User: The target is an SCP2 domain-containing protein, or possibly one domain of it, from a Hadesarchaea archaeon: MPGVESELFLAGMRSFVNVLLSNVEADPQFQEKTRGKDFSLCNVIRVPPSFREKGIEDAYLRLRLSEGKVEAEVATSLPQADVVLEGDWETWKRVISGQEELSNAVVEGKIQVTQGAEKMDFEIISLVANAMMRSTVPLDVFKLIEPS

The starting binder is a nanobody: QVQLVESGGGLVQAGGSLRLSCAASGRAFDFLSFGWFRQAPGKEREIVGAIESKPDRTYYADSVRGRVTISRDYAQNTVYLQMNSLKPEDTAVYYCAAKGFGPIDLDNFEKYAFYWGQGTQVTVSS

The two are predicted to dock like this:
């Protein structure tokens, strides 16, 4: 059974994903560049051992573009996606807060393309990354979980 | 880690042409945008142009527009700068630089470039 920390983590992830979805839907460049495309991206957030000790598991954030609609979800296991980007919690925090560019984290191997490298759509992924940075994530909610 | 190595520099007559190459080591080539820079003696380094990854959109500084072409070869992990109608004012050390994929802003490319080559000398004689 998930504990309080696991529920807080998932609630924080879902809050982030909802804001992200709102930001991409409001972005005219995103609408322009995605017209007529089907694409799905899953970001895998590997949690540190200290999170696992609290019953928290890896998070799977999927964004799916299909038939002119954008959907986003938090999953508890790897969903089907065209491209999978995987990295640890600390790296994703730096990317989301704008302290590190997603593309540079990928180049340096801090975020790994574990599936679908040949299917990468750099324009869409860059637009999603920019939307993540604008998704003023209350990273402070996760401080309730992190070790002091 | 990405290493960039420029080649193809040398002495060329005014009005001539020269192609510079930038070979990138490692497996990250497809994830990189590239810029070409030059620095003439006593002057600040300036961008010549840049190229994105997939699609290979190109961007050029006004000072060279119409005389240079940037291209890339994914099979050889190499970026090229083709320069035509060379002038003595084009004499400089030419540098290849790289950053991660994404939209290119020429005015800020240098600030965000992570990787730099050591440069190759181009000398244009009259």
């Amino acid at each position: 059974m998930p504990g309080v920390e696991s529920e807080l983590f998932l609630a924080g992830m879902r809050s982030f994903v909802n804001v992200l979805l709102s930001n991409v839907e409001a972005d005219p460049q995103f609408q322009e560049k995605t017209r007529g495309k089907d694409f799905s991206l899953c970001n895998v957030i590997r949690v540190p051992p200290s999170f696992r000790e609290k019953g928290i598991e890896d998070a799977y954030l999927r964004l799916r573009l299909s038939e002119g609609k954008v959907e986003a979800e938090v999953a508890t296991s790897l969903p089907q996606a065209d491209v999978v980007l995987e990295g640890d919690w600390e790296t994703w925090k730096r990317v989301i807060s704008g302290q590190e560019e997603l593309s540079n984290a990928v180049v340096e191997g801090k975020i790994q393309v574990t599936q679908g490298a040949e299917k990468m759509d750099f324009e869409i992924i860059s637009l999603v990354a920019n939307a993540m940075m604008r998704s003023t994530v209350p990273l402070d909610v996760f401080k309730l979980i992190e070790p002091s | 880690q990405v290493q960039l190595v420029e080649s193809g520099g040398g002495l060329v007559q005014a009005g001539g042409s020269l192609r510079l190459s930038c070979a990138a080591s490692g497996r990250a080539f497809d994830f990189l945008s590239f810029g070409w820079f030059r620095q003439a003696p006593g002057k600040e380094r300036e961008i010549v142009g840049a190229i994105e990854s997939k699609p290979d959109r190109t961007y050029y500084a006004d000072s060279v527009r119409g005389r240079v072409t940037i291209s890339r070869d994914y099979a050889q992990n190499t970026v090229y700068l083709q320069m035509n109608s060379l002038k003595p004012e084009d004499t400089a050390v030419y540098y290849c630089a790289a950053k991660g994929f994404g939209p290119i802003d020429l005015d800020n490319f240098e600030k965000y470039a992570f990787y730099w080559g050591q440069g190759t000398q181009v000398t244009v004689s009259s």

Where do they meet?

Expert: On a largely helical face of the target. The nanobody's CDR1 lies against target V106, V107, V113 and F122, and its CDR2 meets F122 and E123. CDR3 hydrogen-bonds to target S103 and N104 and sets a phenylalanine among the nearby nonpolar side chains. Numbering runs sequentially along each chain, with no antibody scheme. All structures and binding effects here are computed, not measured.

User: Each step mutates the nanobody's parent sequence, meaning the best design so far. Is F31I an upgrade?

Expert: No, it is predicted to be a large downgrade. In CDR1, F31 rests against target V106, V113 and F122, whereas the isoleucine variant has no reliable binding pose. Isoleucine is hydrophobic too, but shorter and branched near the backbone, so this patch probably needs the reach and flat face of a ring.

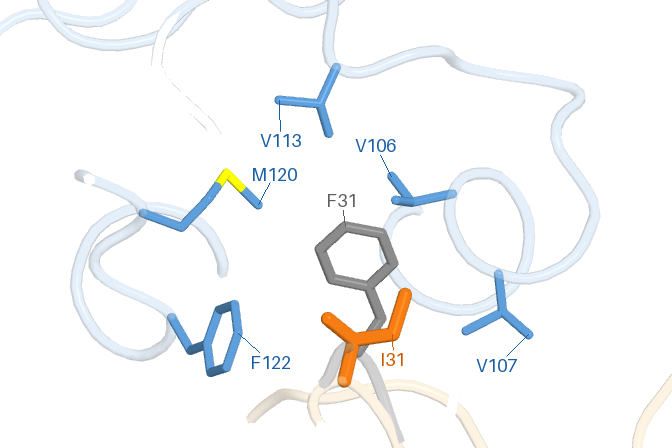
F31I beside target V106, V107, V113, M120 and F122, with the old side chain in gray, the new one in orange and target residues in blue. Each close-up shows one of several predicted models, with close polar atoms joined by dashes; the text counts only contacts that most of the models share.

User: Say whether S53D raises binding.

Expert: It doesn't; predicted binding drops sharply. S53 in CDR2 sits against target F122, and with aspartate the complex cannot be placed with confidence. A carboxylate is costly to pull out of water, and an aromatic ring likely offers it little in return.

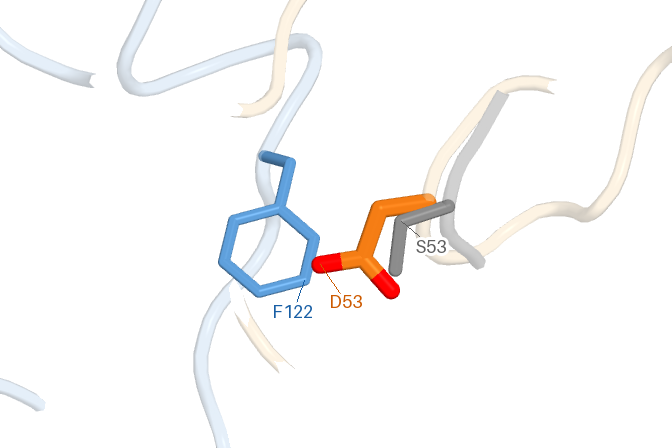
S53D with target F122.

User: How does L32K compare with the parent sequence in affinity?

Expert: Its predicted affinity falls far short. L32 in CDR1 makes a nonpolar contact with target V107, while the lysine variant yields no convincing pose. Trading a branched hydrocarbon for a flexible, charged chain probably spoils the fit against the valine.

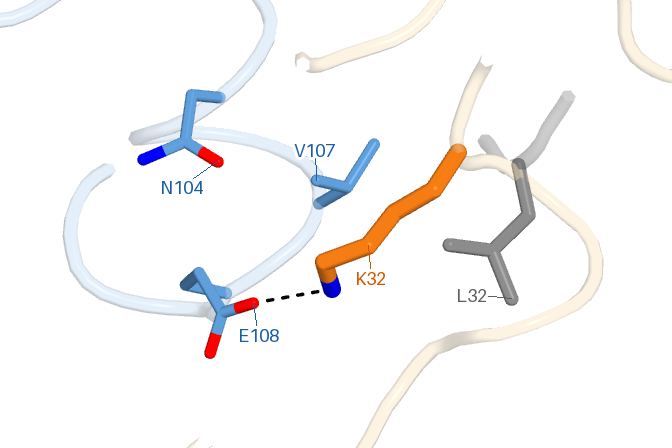
L32K with target N104, V107 and E108.

User: Is K99A an upgrade?

Expert: No, a steep downgrade in the predictions. K99 in CDR3 only grazes target N104, yet the alanine variant has no dependable pose. So light a contact doesn't explain the loss; the lysine may help support the loop.

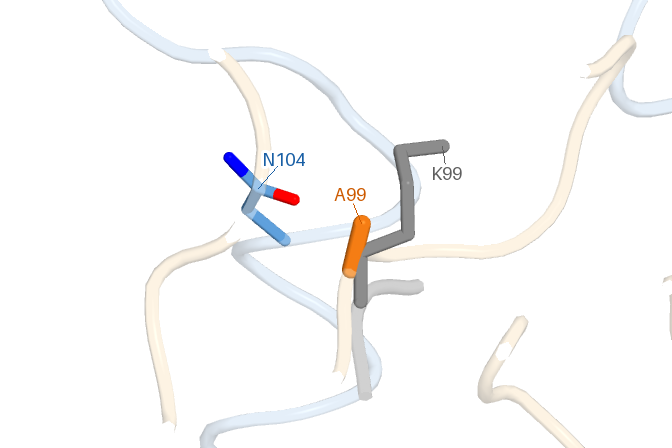
K99A with target N104.

User: Say whether A28I raises binding.

Expert: It is predicted to. Both A28 and I28 in CDR1 touch target V107, but the larger side chain can presumably cover more of the valine. Contacts also appear elsewhere: binder F31 reaches target M120, binder K99 forms a salt bridge with target E101, and binder Y112 leans on that same glutamate. The gain may therefore reflect closer seating overall. A28I joins the parent sequence.

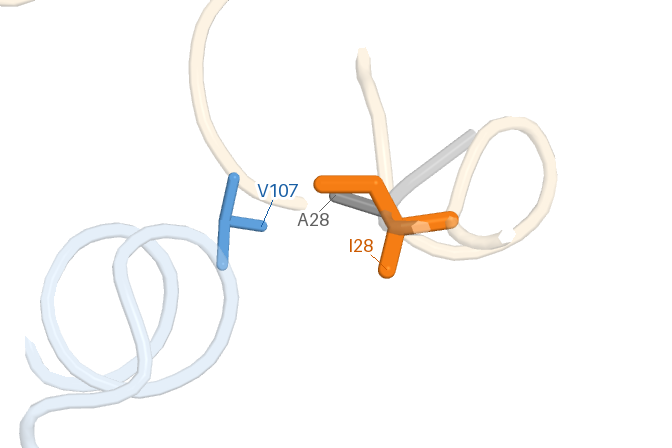
A28I with target V107.

User: How does G100S compare with that new parent?

Expert: It is predicted to bind much more weakly. G100 in CDR3 hydrogen-bonds through its backbone to target N104, and with serine no trustworthy pose emerges. Glycine takes up minimal room and allows backbone angles that other residues resist, and either property could matter this close to the helix.

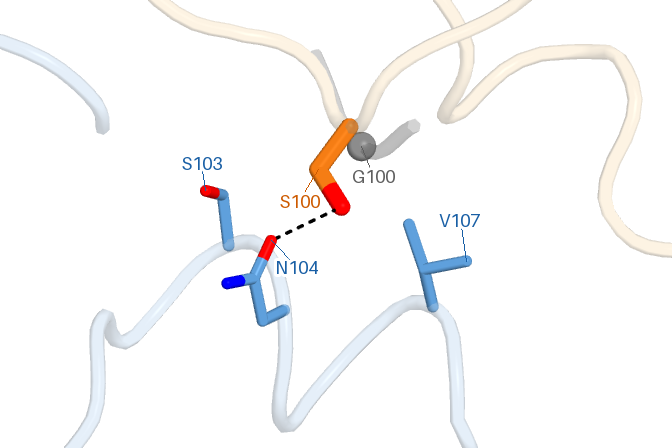
G100S with target S103, N104 and V107.

User: Is K54F an upgrade?

Expert: No, the prediction is a major downgrade. K54 in CDR2 lies against target F122, while the phenylalanine variant leaves the binding pose uncertain. Aromatic rings can pair well, but here a long, flexible chain may fit alongside F122 in a way that a rigid ring cannot.

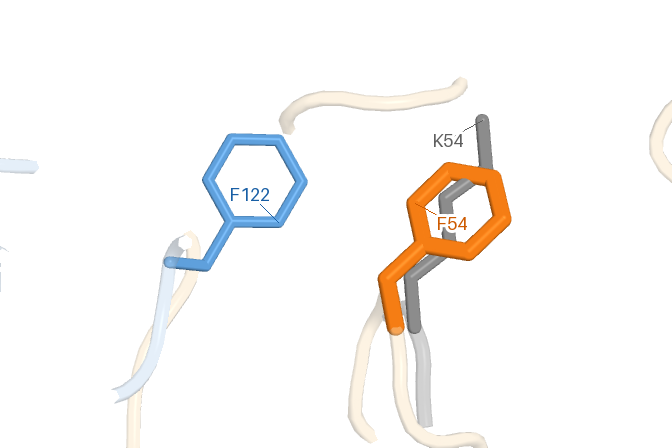
K54F with target F122.

User: Say whether K99N raises binding.

Expert: It doesn't; it is expected to lower it greatly. In the current parent, K99 pairs with target E101, and the asparagine variant has no credible pose. Asparagine lacks both the length and the charge for that salt bridge. But alanine also fares badly in a parent without the bridge, so lysine probably contributes something more.

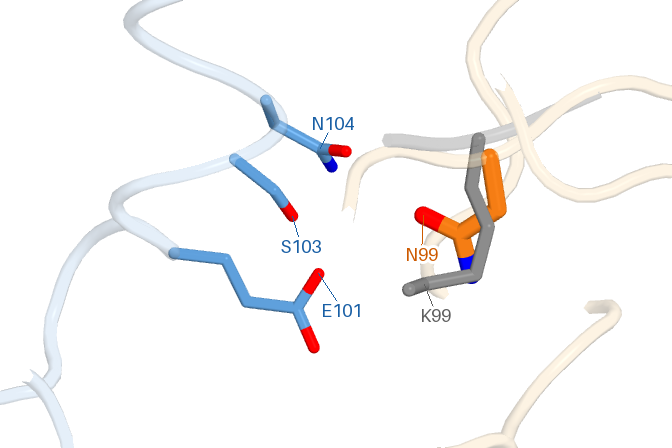
K99N laid onto the parent's pose, with target E101, S103 and N104.

User: How does F101W compare with the parent in affinity?

Expert: It outperforms the parent in the predictions. Binder F101 in CDR3 makes a backbone hydrogen bond to target S103 and nestles among S103, V106, M120, F122 and I125. Tryptophan keeps all of this except the I125 contact and adds a hydrogen bond to target S126. Its indole offers a broad nonpolar face plus an NH donor, which seems to suit a hydrophobic pocket with a serine at its edge. F101W is carried forward with A28I.

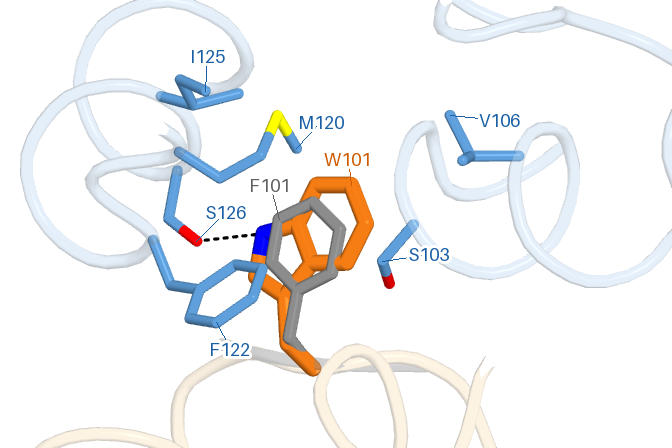
F101W with target S103, V106, M120, F122, I125 and S126.

User: Is D30R an upgrade?

Expert: No, it is a large predicted downgrade. D30 in CDR1 merely brushes target F122. Arginine reaches out to hydrogen-bond with the backbone of target A117, but binder F31 loses touch with target V113. The new bond may come at the expense of how CDR1 sits on the hydrophobic patch.

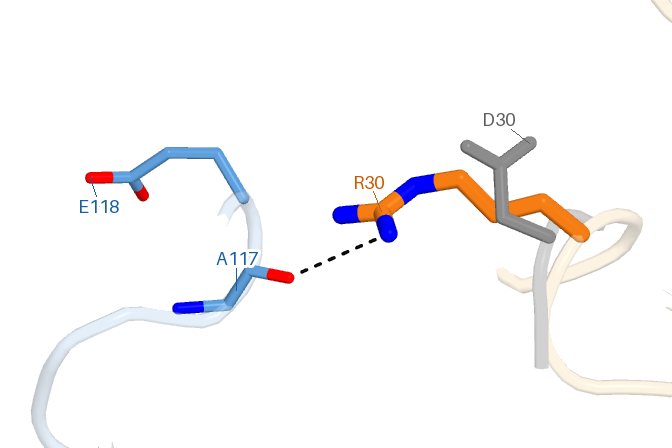
D30R with target A117 and E118.

User: Say whether D30Y raises binding.

Expert: It doesn't; computed binding is far weaker. Tyrosine turns aspartate's glancing contact with target F122 into real packing, so the contacts don't account for the result. Since arginine also does poorly, the aspartate itself may matter, perhaps by shaping CDR1.

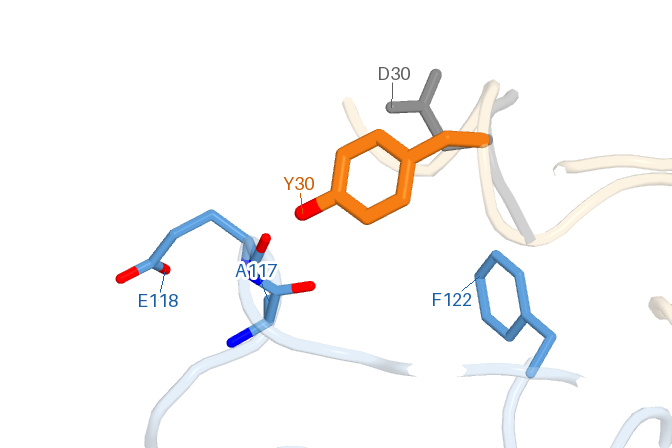
D30Y with target A117, E118 and F122.

User: How does G100P compare with the parent?

Expert: It falls well below the parent in predicted affinity. Proline presses against target S103, N104 and V107, but glycine's backbone hydrogen bond to N104 is gone. Binder K99 also loses its salt bridge to target E101, and binder F114 its contact with target V107. Proline has no backbone NH and constrains the loop. Taken with the serine result, this suggests that the position needs glycine's small size or flexibility.

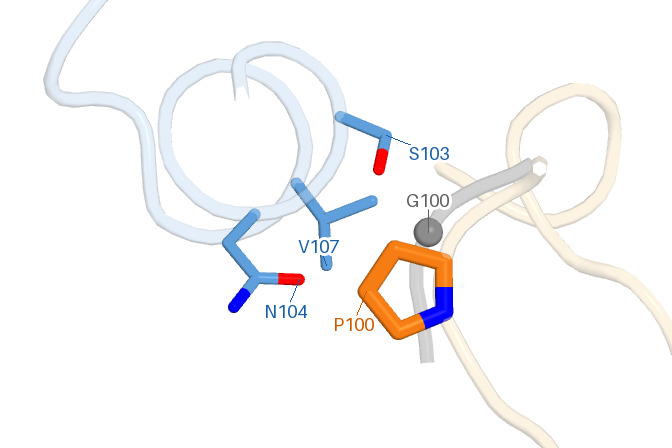
G100P with target S103, N104 and V107.

User: Is R57G an upgrade?

Expert: No, a predicted downgrade. R57 in CDR2 forms a salt bridge with target E123, though it also lies near the like charge of target K33. Glycine makes no lasting contact with the target. Binder W101 picks up target I125, but neither that nor relief from the repulsion appears to make up for the lost bridge.

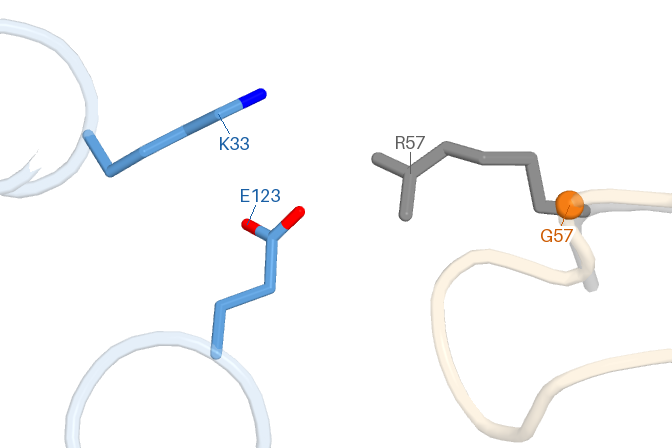
R57G with target K33 and E123.

User: Say whether S53F raises binding.

Expert: It doesn't; modelled binding falls a long way. Phenylalanine touches target F122, as serine does, and binder W101 gains a hydrogen bond to the F122 backbone. However, binder F31 loses target V113 and M120, and binder K54 loses F122. The ring probably crowds out its neighbours. Together with the aspartate result, this points to a small, uncharged residue at 53.

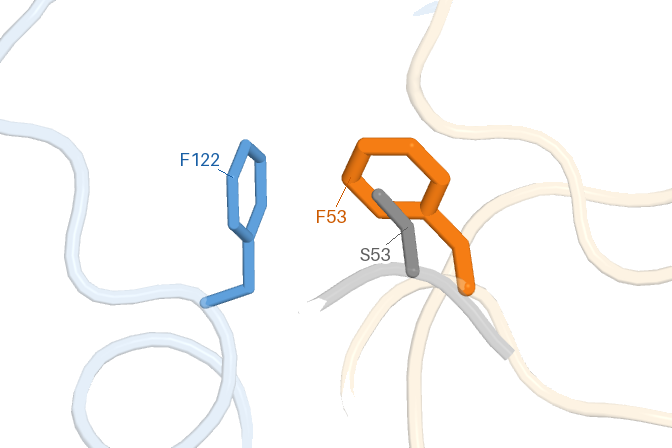
S53F with target F122.

User: How does K54S compare with the parent in affinity?

Expert: It is predicted to fall short. Serine still touches target F122 and binder F31 gains target V107, but binder S53 slips off F122. Lysine's longer chain may hold CDR2 against the ring more effectively. Neither a small polar residue nor an aromatic one matches it, although serine's predicted cost is the milder.

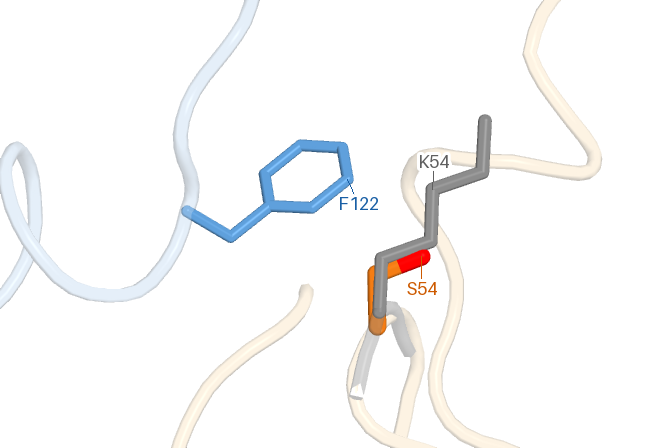
K54S with target F122.

User: Is D30V an upgrade?

Expert: No, it is computed to be a severe downgrade. Valine settles against target F122, which aspartate hardly reaches, so again the contacts offer no explanation. Positive, aromatic and small nonpolar replacements all fare poorly, which suggests a role for aspartate's charge or its effect on loop shape.

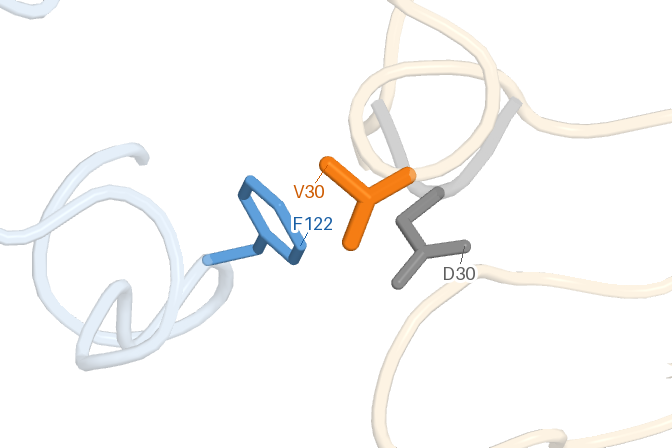
D30V with target F122.

User: Say whether F114L raises binding.

Expert: It does, according to the predictions. In CDR3, both F114 and L114 lie against target N104, V107 and E108. With the same partners before and after, the contacts don't reveal why. The smaller, nonplanar leucine may simply fit this stretch of helix more comfortably. F114L enters the parent sequence.

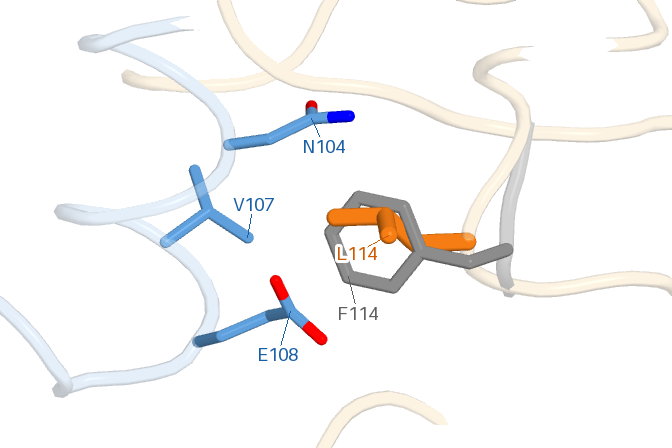
F114L with target N104, V107 and E108.

User: Which design is best overall?

Expert: The one combining A28I, F101W and F114L: QVQLVESGGGLVQAGGSLRLSCAASGRIFDFLSFGWFRQAPGKEREIVGAIESKPDRTYYADSVRGRVTISRDYAQNTVYLQMNSLKPEDTAVYYCAAKGWGPIDLDNFEKYALYWGQGTQVTVSS

It is predicted to bind far better than the starting nanobody, and its interface is modelled with confidence.

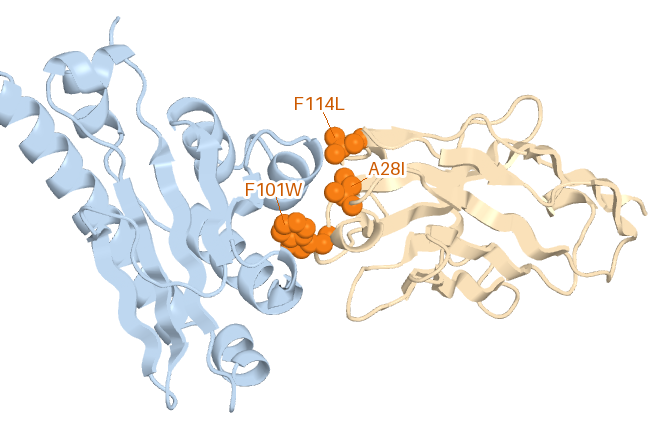
The whole final complex, with the target in pale blue, the binder in pale orange and the side chains that differ from the start as orange spheres.

User: What does this target want from a binder?

Expert: The predictions favor well-fitted nonpolar side chains over two neighbouring areas. Target V107 is covered by binder I28, L32, L114 and Y115, with isoleucine preferred to alanine at 28 and leucine to phenylalanine at 114. The patch around target V106, M120 and F122 takes aromatic rings: phenylalanine at binder 31, and tryptophan at binder 101, which also hydrogen-bonds to target S126.

Around these areas, the predictions favor glycine at binder 100 for its close backbone approach to target N104, and positive charges at binder 57 and 99, opposite target E123 and E101. They also favor keeping binder S53 small and neutral, K54 long and flexible, and D30 as it is despite its slight contact.

They argue against putting charge at binder 32 or 53, placing rings at 53 or 54, removing the ring at 31, or adding a side chain at 100. Extra contact alone is a poor guide on this target, since several mutations touch it more and are still predicted to bind much worse.